# A nanobody against a Bacteroidales phage protein

A tryptophan stands out in the binding site of this Bacteroidales phage protein, offering a broad aromatic face near a loop of consecutive aspartates. The binder was a nanobody, numbered here sequentially along its chain. All structures and outcomes were computed, and none was checked by experiment.

Target sequence: MEVYCVKVEYEGARVSNNSTCHILWSSLEGAKESLKRERDYILQHNPWLNNENCIEKDEDEYFYVHDDDDYYTVTISKETVHD

Starting nanobody: QVQLVETGGGLVQAGGSLRLSCAASGSTSSIDRYGWFRQAPGKEREFVATIKWSTGNTYYADSVKGRFTISRDNGKNMVYLQMHSLKPEDTAIYYCAALEDNAGRLPYYFDYWGQGTQVTVSS

The predicted pose of the binder on its target:
Amino acid sequence: MEVYCVKVEYEGARVSNNSTCHILWSSLEGAKESLKRERDYILQHNPWLNNENCIEKDEDEYFYVHDDDDYYTVTISKETVHD
Amino acid sequence: QVQLVETGGGLVQAGGSLRLSCAASGSTSSIDRYGWFRQAPGKEREFVATIKWSTGNTYYADSVKGRFTISRDNGKNMVYLQMHSLKPEDTAIYYCAALEDNAGRLPYYFDYWGQGTQVTVSS
């Protein structure tokens, strides 16, 4: 069985302050919608990142944005669930 | 709990200058960022400036870049917004806000907000 994993990664200026979240989807369409929601949420809550100098990747399956202090990545990967 | 109190608002002519202050009190040791936001009548609240407390790095909305400066006094838990070359479109209620460091959580709205201080720029 194949599932799609949306991974949200945050890395802060303080080296030890990292976090990762995984959200599993049965369809790629659902995963892409999830990535868009996470992307929009990140930019809404960090409005100084919402510009071309900070947004390094802005794609259906790969979003990457940062300033000098905070780094956010949202990616989609396909995973196989084994019996 | 964190309380934020803004001061320094007032009436100023276009081209003028004004400095806003934000005094933070309470459990401030976990604050990751302070910010200034503003809300004009009939408009949504918008971002103005933010400072990362640990590094002192500053970030600005494009509409104020080069005219406004956010700064801090670590020893007094004070945050400032120095405004120069003010325009009528800068007229708004200005809010100080603080974002608590919430490790392991995705970003969210600033947690603490002041009551706001009115800035009015006359033409």

At the start, binder R33, F47, T50, Y59 and F110 surrounded that tryptophan, target W48. Binder R33 and K52 formed salt bridges to the aspartate loop, while CDR3 reached toward the target's strands.

## The middle of CDR3

Trial 1 made the replacement P107A. The proline had packed against target Y72 and hydrogen-bonded through its backbone to Y41. Introducing alanine left the predicted affinity about the same. It rested against Y41, suggesting that a small nonpolar residue could serve here. The starting design remained the running best.

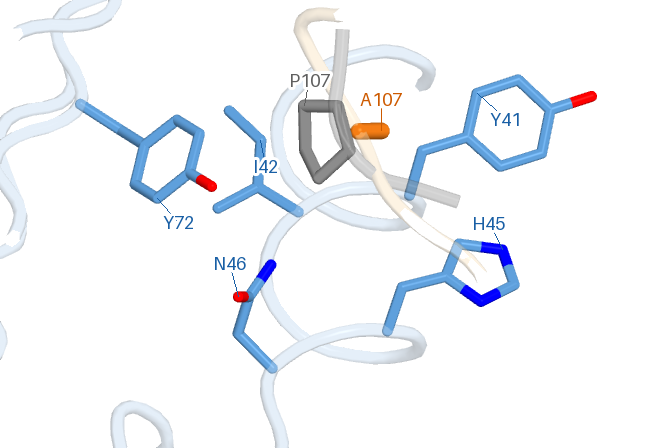
P107A near target Y41, I42 and Y72, with the old side chain gray, the new one orange and target residues blue. Throughout, dashed lines are the polar contacts of just the one model drawn; the text follows the consensus of the predictions, so the two can differ.

Trial 2 tested L106I, where leucine had touched target V8. The variant was predicted to bind about as well as the running best and was not kept. Isoleucine also reached target Y10, S19 and Y72, but binder P107 lost Y72, so the changes may have balanced.

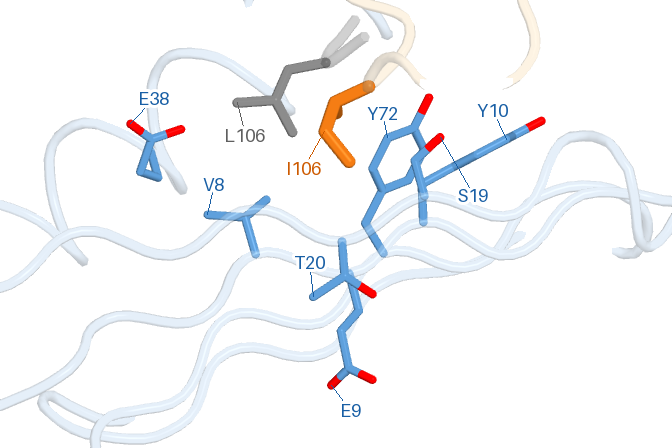
L106I near target V8, Y10, S19 and Y72.

## From the aspartate loop to the strands

Trial 3 combined R33Y, K52R, Y59L and F110Y. The old arginine, lysine and tyrosine had engaged the target's aspartates, and all four old residues but the lysine had touched W48. The predicted effect was strongly unfavorable, and the set was dropped. No reliable binding arrangement emerged, leaving the cause unresolved.

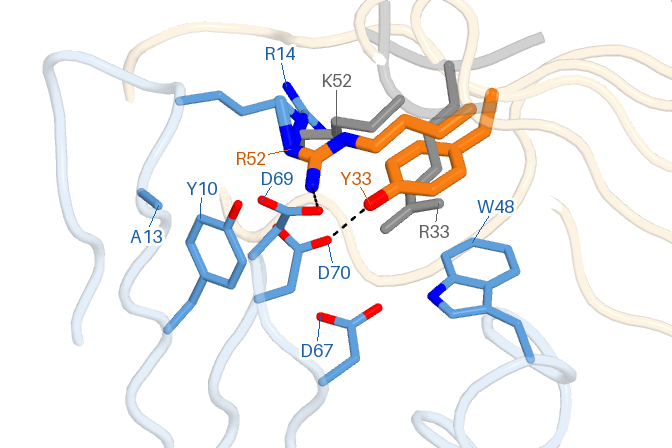
K52R and R33Y near target W48, D67, D69 and D70.

Trial 4 brought together T55S, L99M, N102S and L106F. T55 had hydrogen-bonded to target D69 and L106 had touched V8, while the others had no stable contact. These replacements greatly raised the predicted affinity, and all were carried forward. Serine 55 preserved the hydrogen bond, M99 and S102 only grazed the target, and F106 spread across target V8, E9, Y10 and S19. A flat ring plausibly suited this strand surface, though no replacement was isolated.

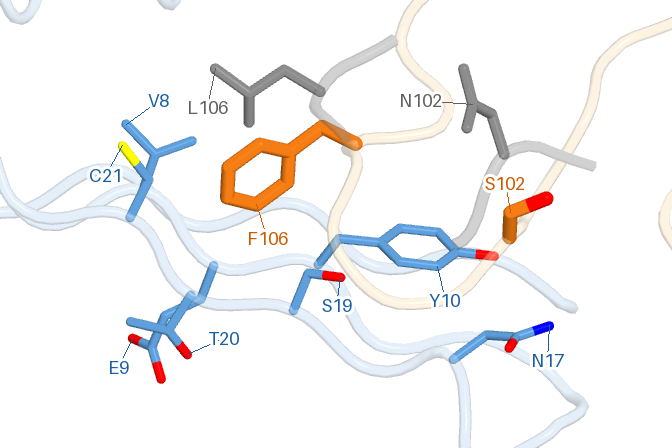
L106F and N102S near target V8, E9, Y10, N17 and S19.

## Around target R14 and N17

Trial 5 tested T50N, D101S, S102H and A103W. T50 had packed on target W48, D101 had formed a salt bridge with R14, and residues 101 to 103 had all touched N17. The variant was expected to bind about as well as the running best and was set aside. Binder N50 retained W48 and W103 leaned on N17, while S101 and H102 made no lasting contact. The salt bridge was apparently dispensable, or its loss was offset.

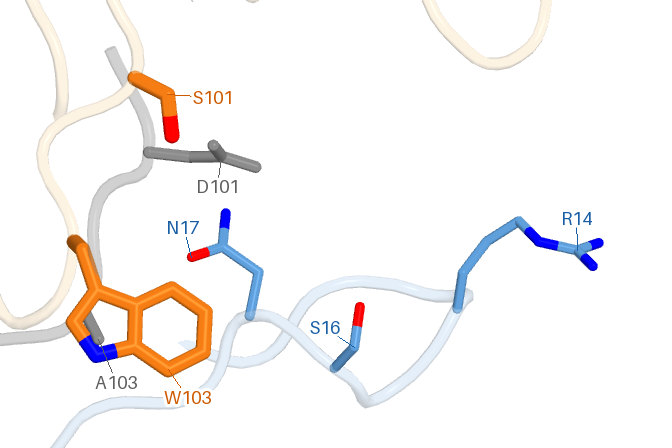
A103W and D101S near target R14, S16 and N17.

Trial 6 made D101E alone, lengthening the side chain that had bound target R14 and N17. The computed effect was favorable, and this became the running best. Glutamate gave up those contacts and lay near the like charge of target D70, while binder D32 now packed against R14. These contacts do not readily explain the gain.

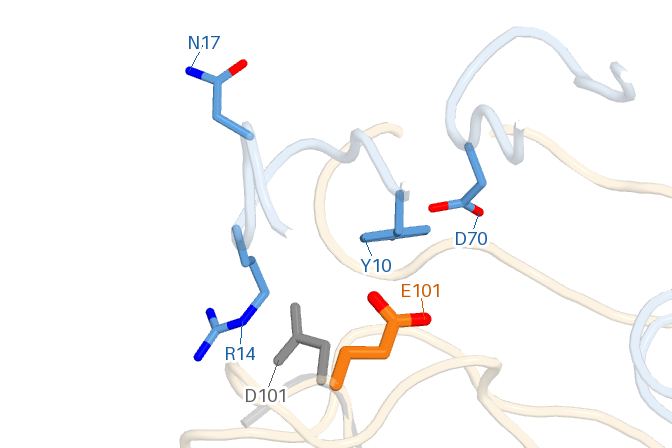
D101E near target R14, N17 and D70.

Trial 7 combined R33N, S55G, G104Y and F106L. R33 had touched target W48, D67 and D70, S55 had bonded to D69, F106 had covered the strands, and G104 had no steady partner. Introducing the set sharply lowered the predicted affinity, and it was discarded. The salt bridges from position 33 and the hydrogen bond from 55 vanished, L106 covered less surface, and Y104 merely brushed target N17. Any of these could have contributed, despite a new salt bridge from binder K52 to D67.

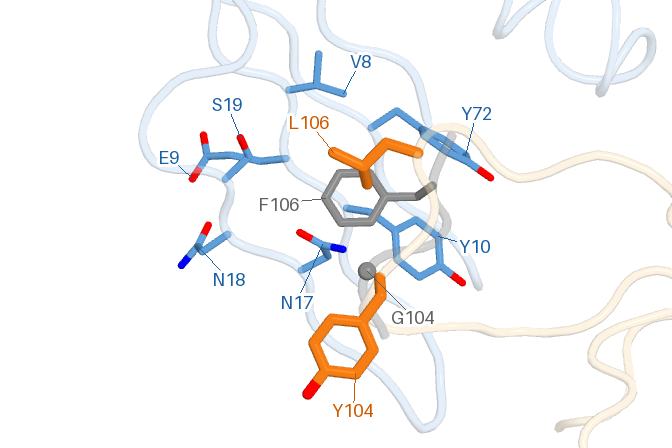
F106L and G104Y near target V8, Y10, N17 and S19.

## CDR3 beside target H45, W48 and V15

Trial 8 tested Y109A, where tyrosine had packed against target H45. The variant was predicted to bind about as well as the running best, which stayed in place. Alanine still touched H45 and binder F106 gained target Y72, so the large ring seemed unnecessary.

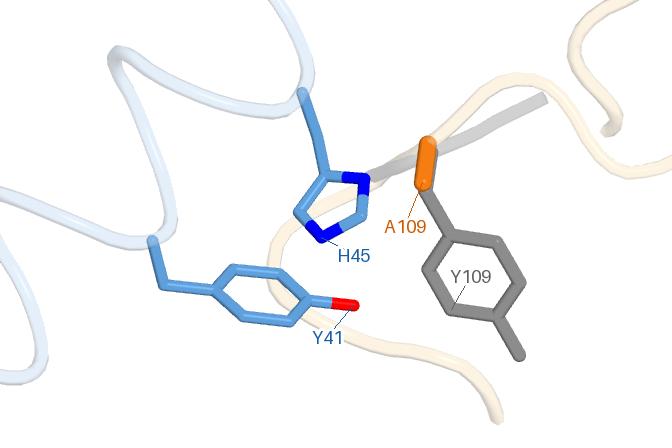
Y109A near target Y41 and H45.

Trial 9 made F110Y, adding a hydroxyl to a ring that had packed on target W48. The predicted effect was strongly unfavorable, and phenylalanine stayed. Tyrosine still met W48, but binder S29 and D32 lost target R14, and F106 lost E9. The polar hydroxyl may have fitted poorly here and disturbed the wider interface.

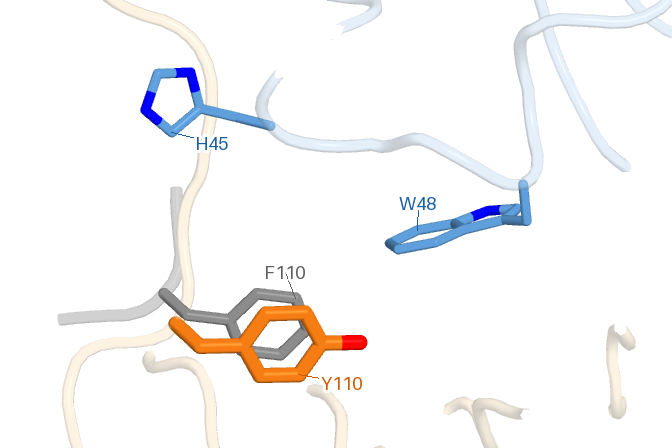
F110Y near target H45 and W48.

Trial 10 tested A103L, where alanine had grazed target V15. Introducing leucine lowered the predicted affinity, so it was not retained. It found no stable partner, and binder S29 lost its backbone hydrogen bond to target R14. Why is unclear, since the bulkier tryptophan had been tolerated in trial 5, albeit with other replacements.

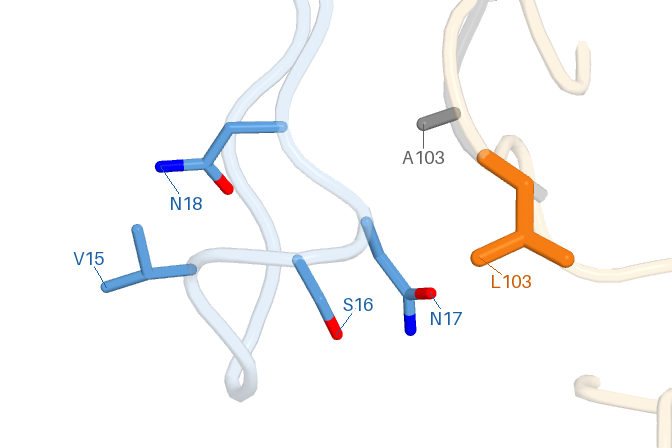
A103L near target V15, S16, N17 and N18.

## CDR1, CDR2 and their CDR3 neighbors

Trial 11 combined R33Q, Y59F, E101P and P107D. R33 and Y59 had linked target W48 to the aspartates, E101 had lain near D70, and P107 had nestled against V8, Y41, I42 and Y72. The variant was predicted to bind far less avidly than the running best and was dropped. It had no dependable modelled position. Removing partners for the aspartates and placing charge in a nonpolar patch were both plausible causes.

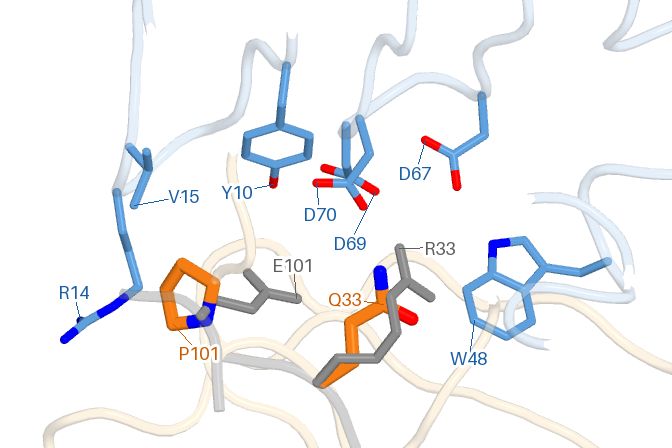
R33Q and E101P, overlaid on the earlier design's pose, near target R14, W48, D67 and D70.

Trial 12 tested S29E, Y59K, F106H and Y108F. S29 had bonded to target R14, Y59 to D69, and Y108 to N46 and Y72, while F106 had covered the strands. The computed effect was strongly unfavorable, and none was kept. Those hydrogen bonds disappeared, H106 touched only target V8 and Y72, and binder R33 lost its salt bridge to D67. K59 formed no salt bridge, suggesting that positive charge alone was not enough beside the aspartates.

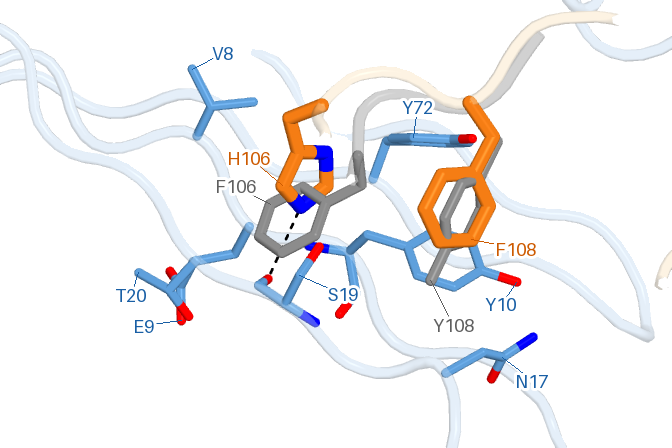
F106H and Y108F near target V8, Y10, S19 and Y72.

Trial 13 made S30Q, where serine had lightly touched target R14. Introducing glutamine reduced the predicted affinity, and serine stayed. The new side chain also only brushed R14, while binder D32 lost its packing there, perhaps because the longer residue unsettled CDR1.

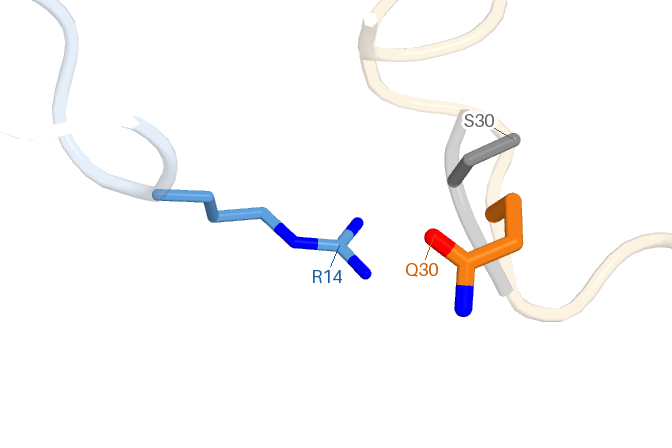
S30Q near target R14.

Trial 14 combined S30A, S54P, S55G and Y59V. S30 and S54 had grazed target R14 and A13, S55 and Y59 had bonded to D69, and Y59 had also packed on W48 and D67. The variant was expected to bind far less avidly and was discarded. No trustworthy complex was obtained, possibly because the hydroxyls serving D69 were gone or proline distorted CDR2.

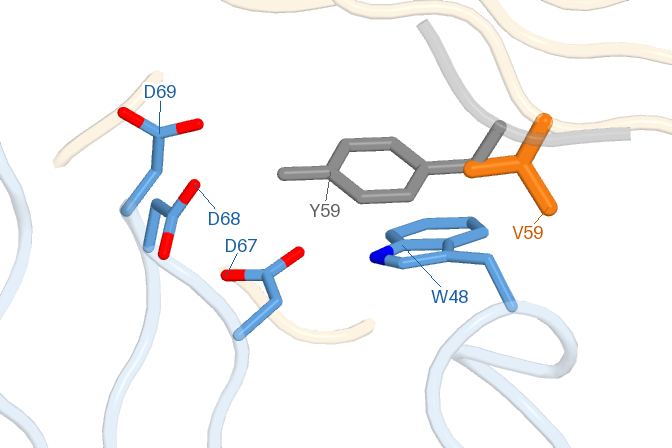
Y59V near target W48, D67, D68 and D69.

## The aromatic contacts of CDR3

Trial 15 tested F110S, removing the ring that had rested on target W48. The predicted effect was unfavorable, and the replacement was not kept. Serine made no stable contact, the binder shifted, and its M99 packed on W48 instead. Together with trial 9, this suggested a preference for a nonpolar ring.

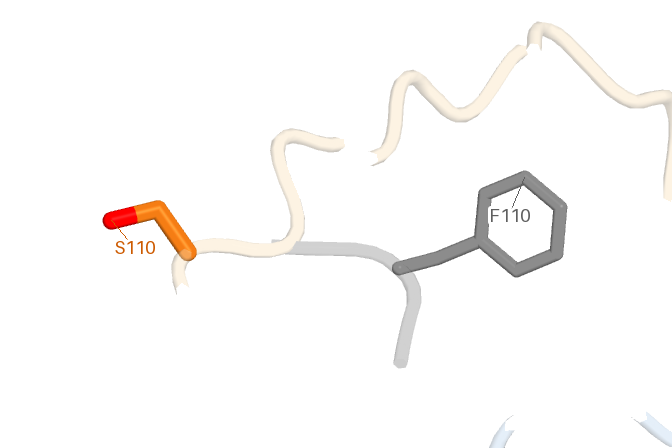
F110S, with the old binder overlaid on the new pose and no target residue close enough to draw.

Trial 16 combined S55T, E101N, Y109L and F110Y, whose old residues had lain by target D69, D70, H45 and W48, respectively. Introducing them greatly lowered the predicted affinity, and the running best stood. The binder moved, T55 kept D69, N101 made only glancing contacts, and L109 and Y110 lost their partners. F110Y had been costly alone and may have accounted for much of this.

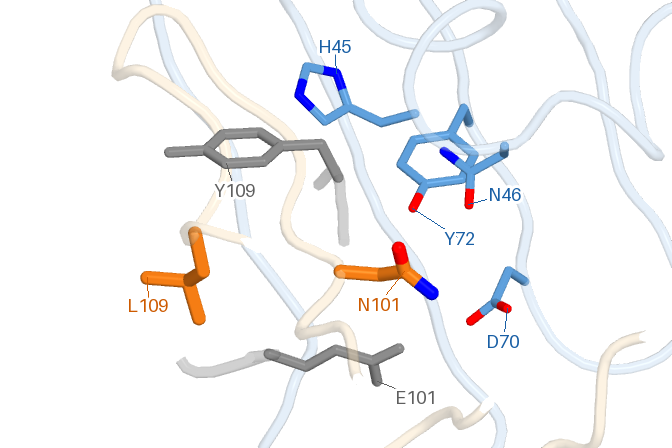
E101N and Y109L near target H45, N46, D70 and Y72, with the old binder overlaid on the new pose.

Trial 17 made P107R, where proline had packed among target V8, Y41, I42 and Y72. The variant was predicted to bind less avidly than the running best and was dropped. Arginine scarcely reached Y72, and a restored salt bridge from binder E101 to target R14 did not compensate. Unlike the alanine of trial 1, a long, charged side chain probably could not settle into this patch.

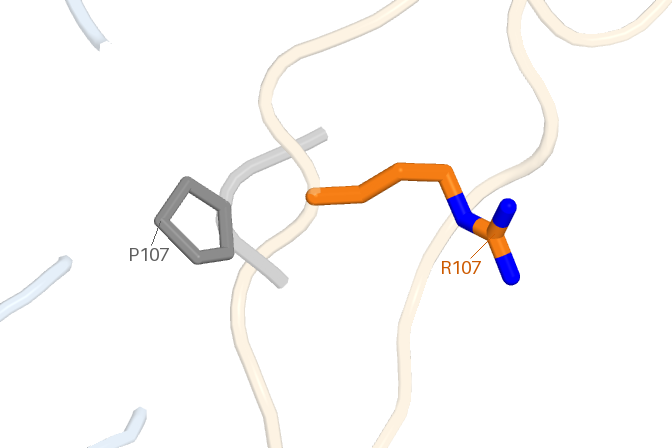
P107R, with the old binder overlaid on the new pose and no target residue close enough to draw.

## The interface as a whole

The best design came from trial 6 and carried T55S, L99M, D101E, N102S and L106F. It was predicted to bind far better than the start, with moderate confidence in the modelled interface.

Final nanobody: QVQLVETGGGLVQAGGSLRLSCAASGSTSSIDRYGWFRQAPGKEREFVATIKWSSGNTYYADSVKGRFTISRDNGKNMVYLQMHSLKPEDTAIYYCAAMEESAGRFPYYFDYWGQGTQVTVSS

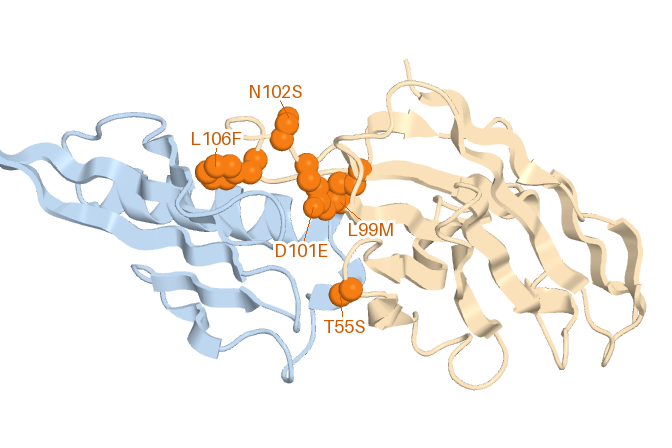
The final complex, with the target pale blue, the binder pale orange and the side chains that differ from the start as orange spheres.

The predictions favor surrounding target W48 with binder F47, Y59 and especially phenylalanine at 110. The aspartate loop appears to want positive partners at binder 33 and 52 and hydrogen-bond donors at 55, 57 and 59, although these were never tested singly. Against the target's strands and Y41, the models favor a compact nonpolar residue at binder 107 and, on evidence from grouped replacements, phenylalanine at 106. Glutamate is preferred to aspartate at 101 for unclear reasons, and 109 tolerates alanine. The predictions argue against tyrosine or serine at 110, arginine at 107, leucine at 103, glutamine at 30, and stripping away the partners of the target's aspartates.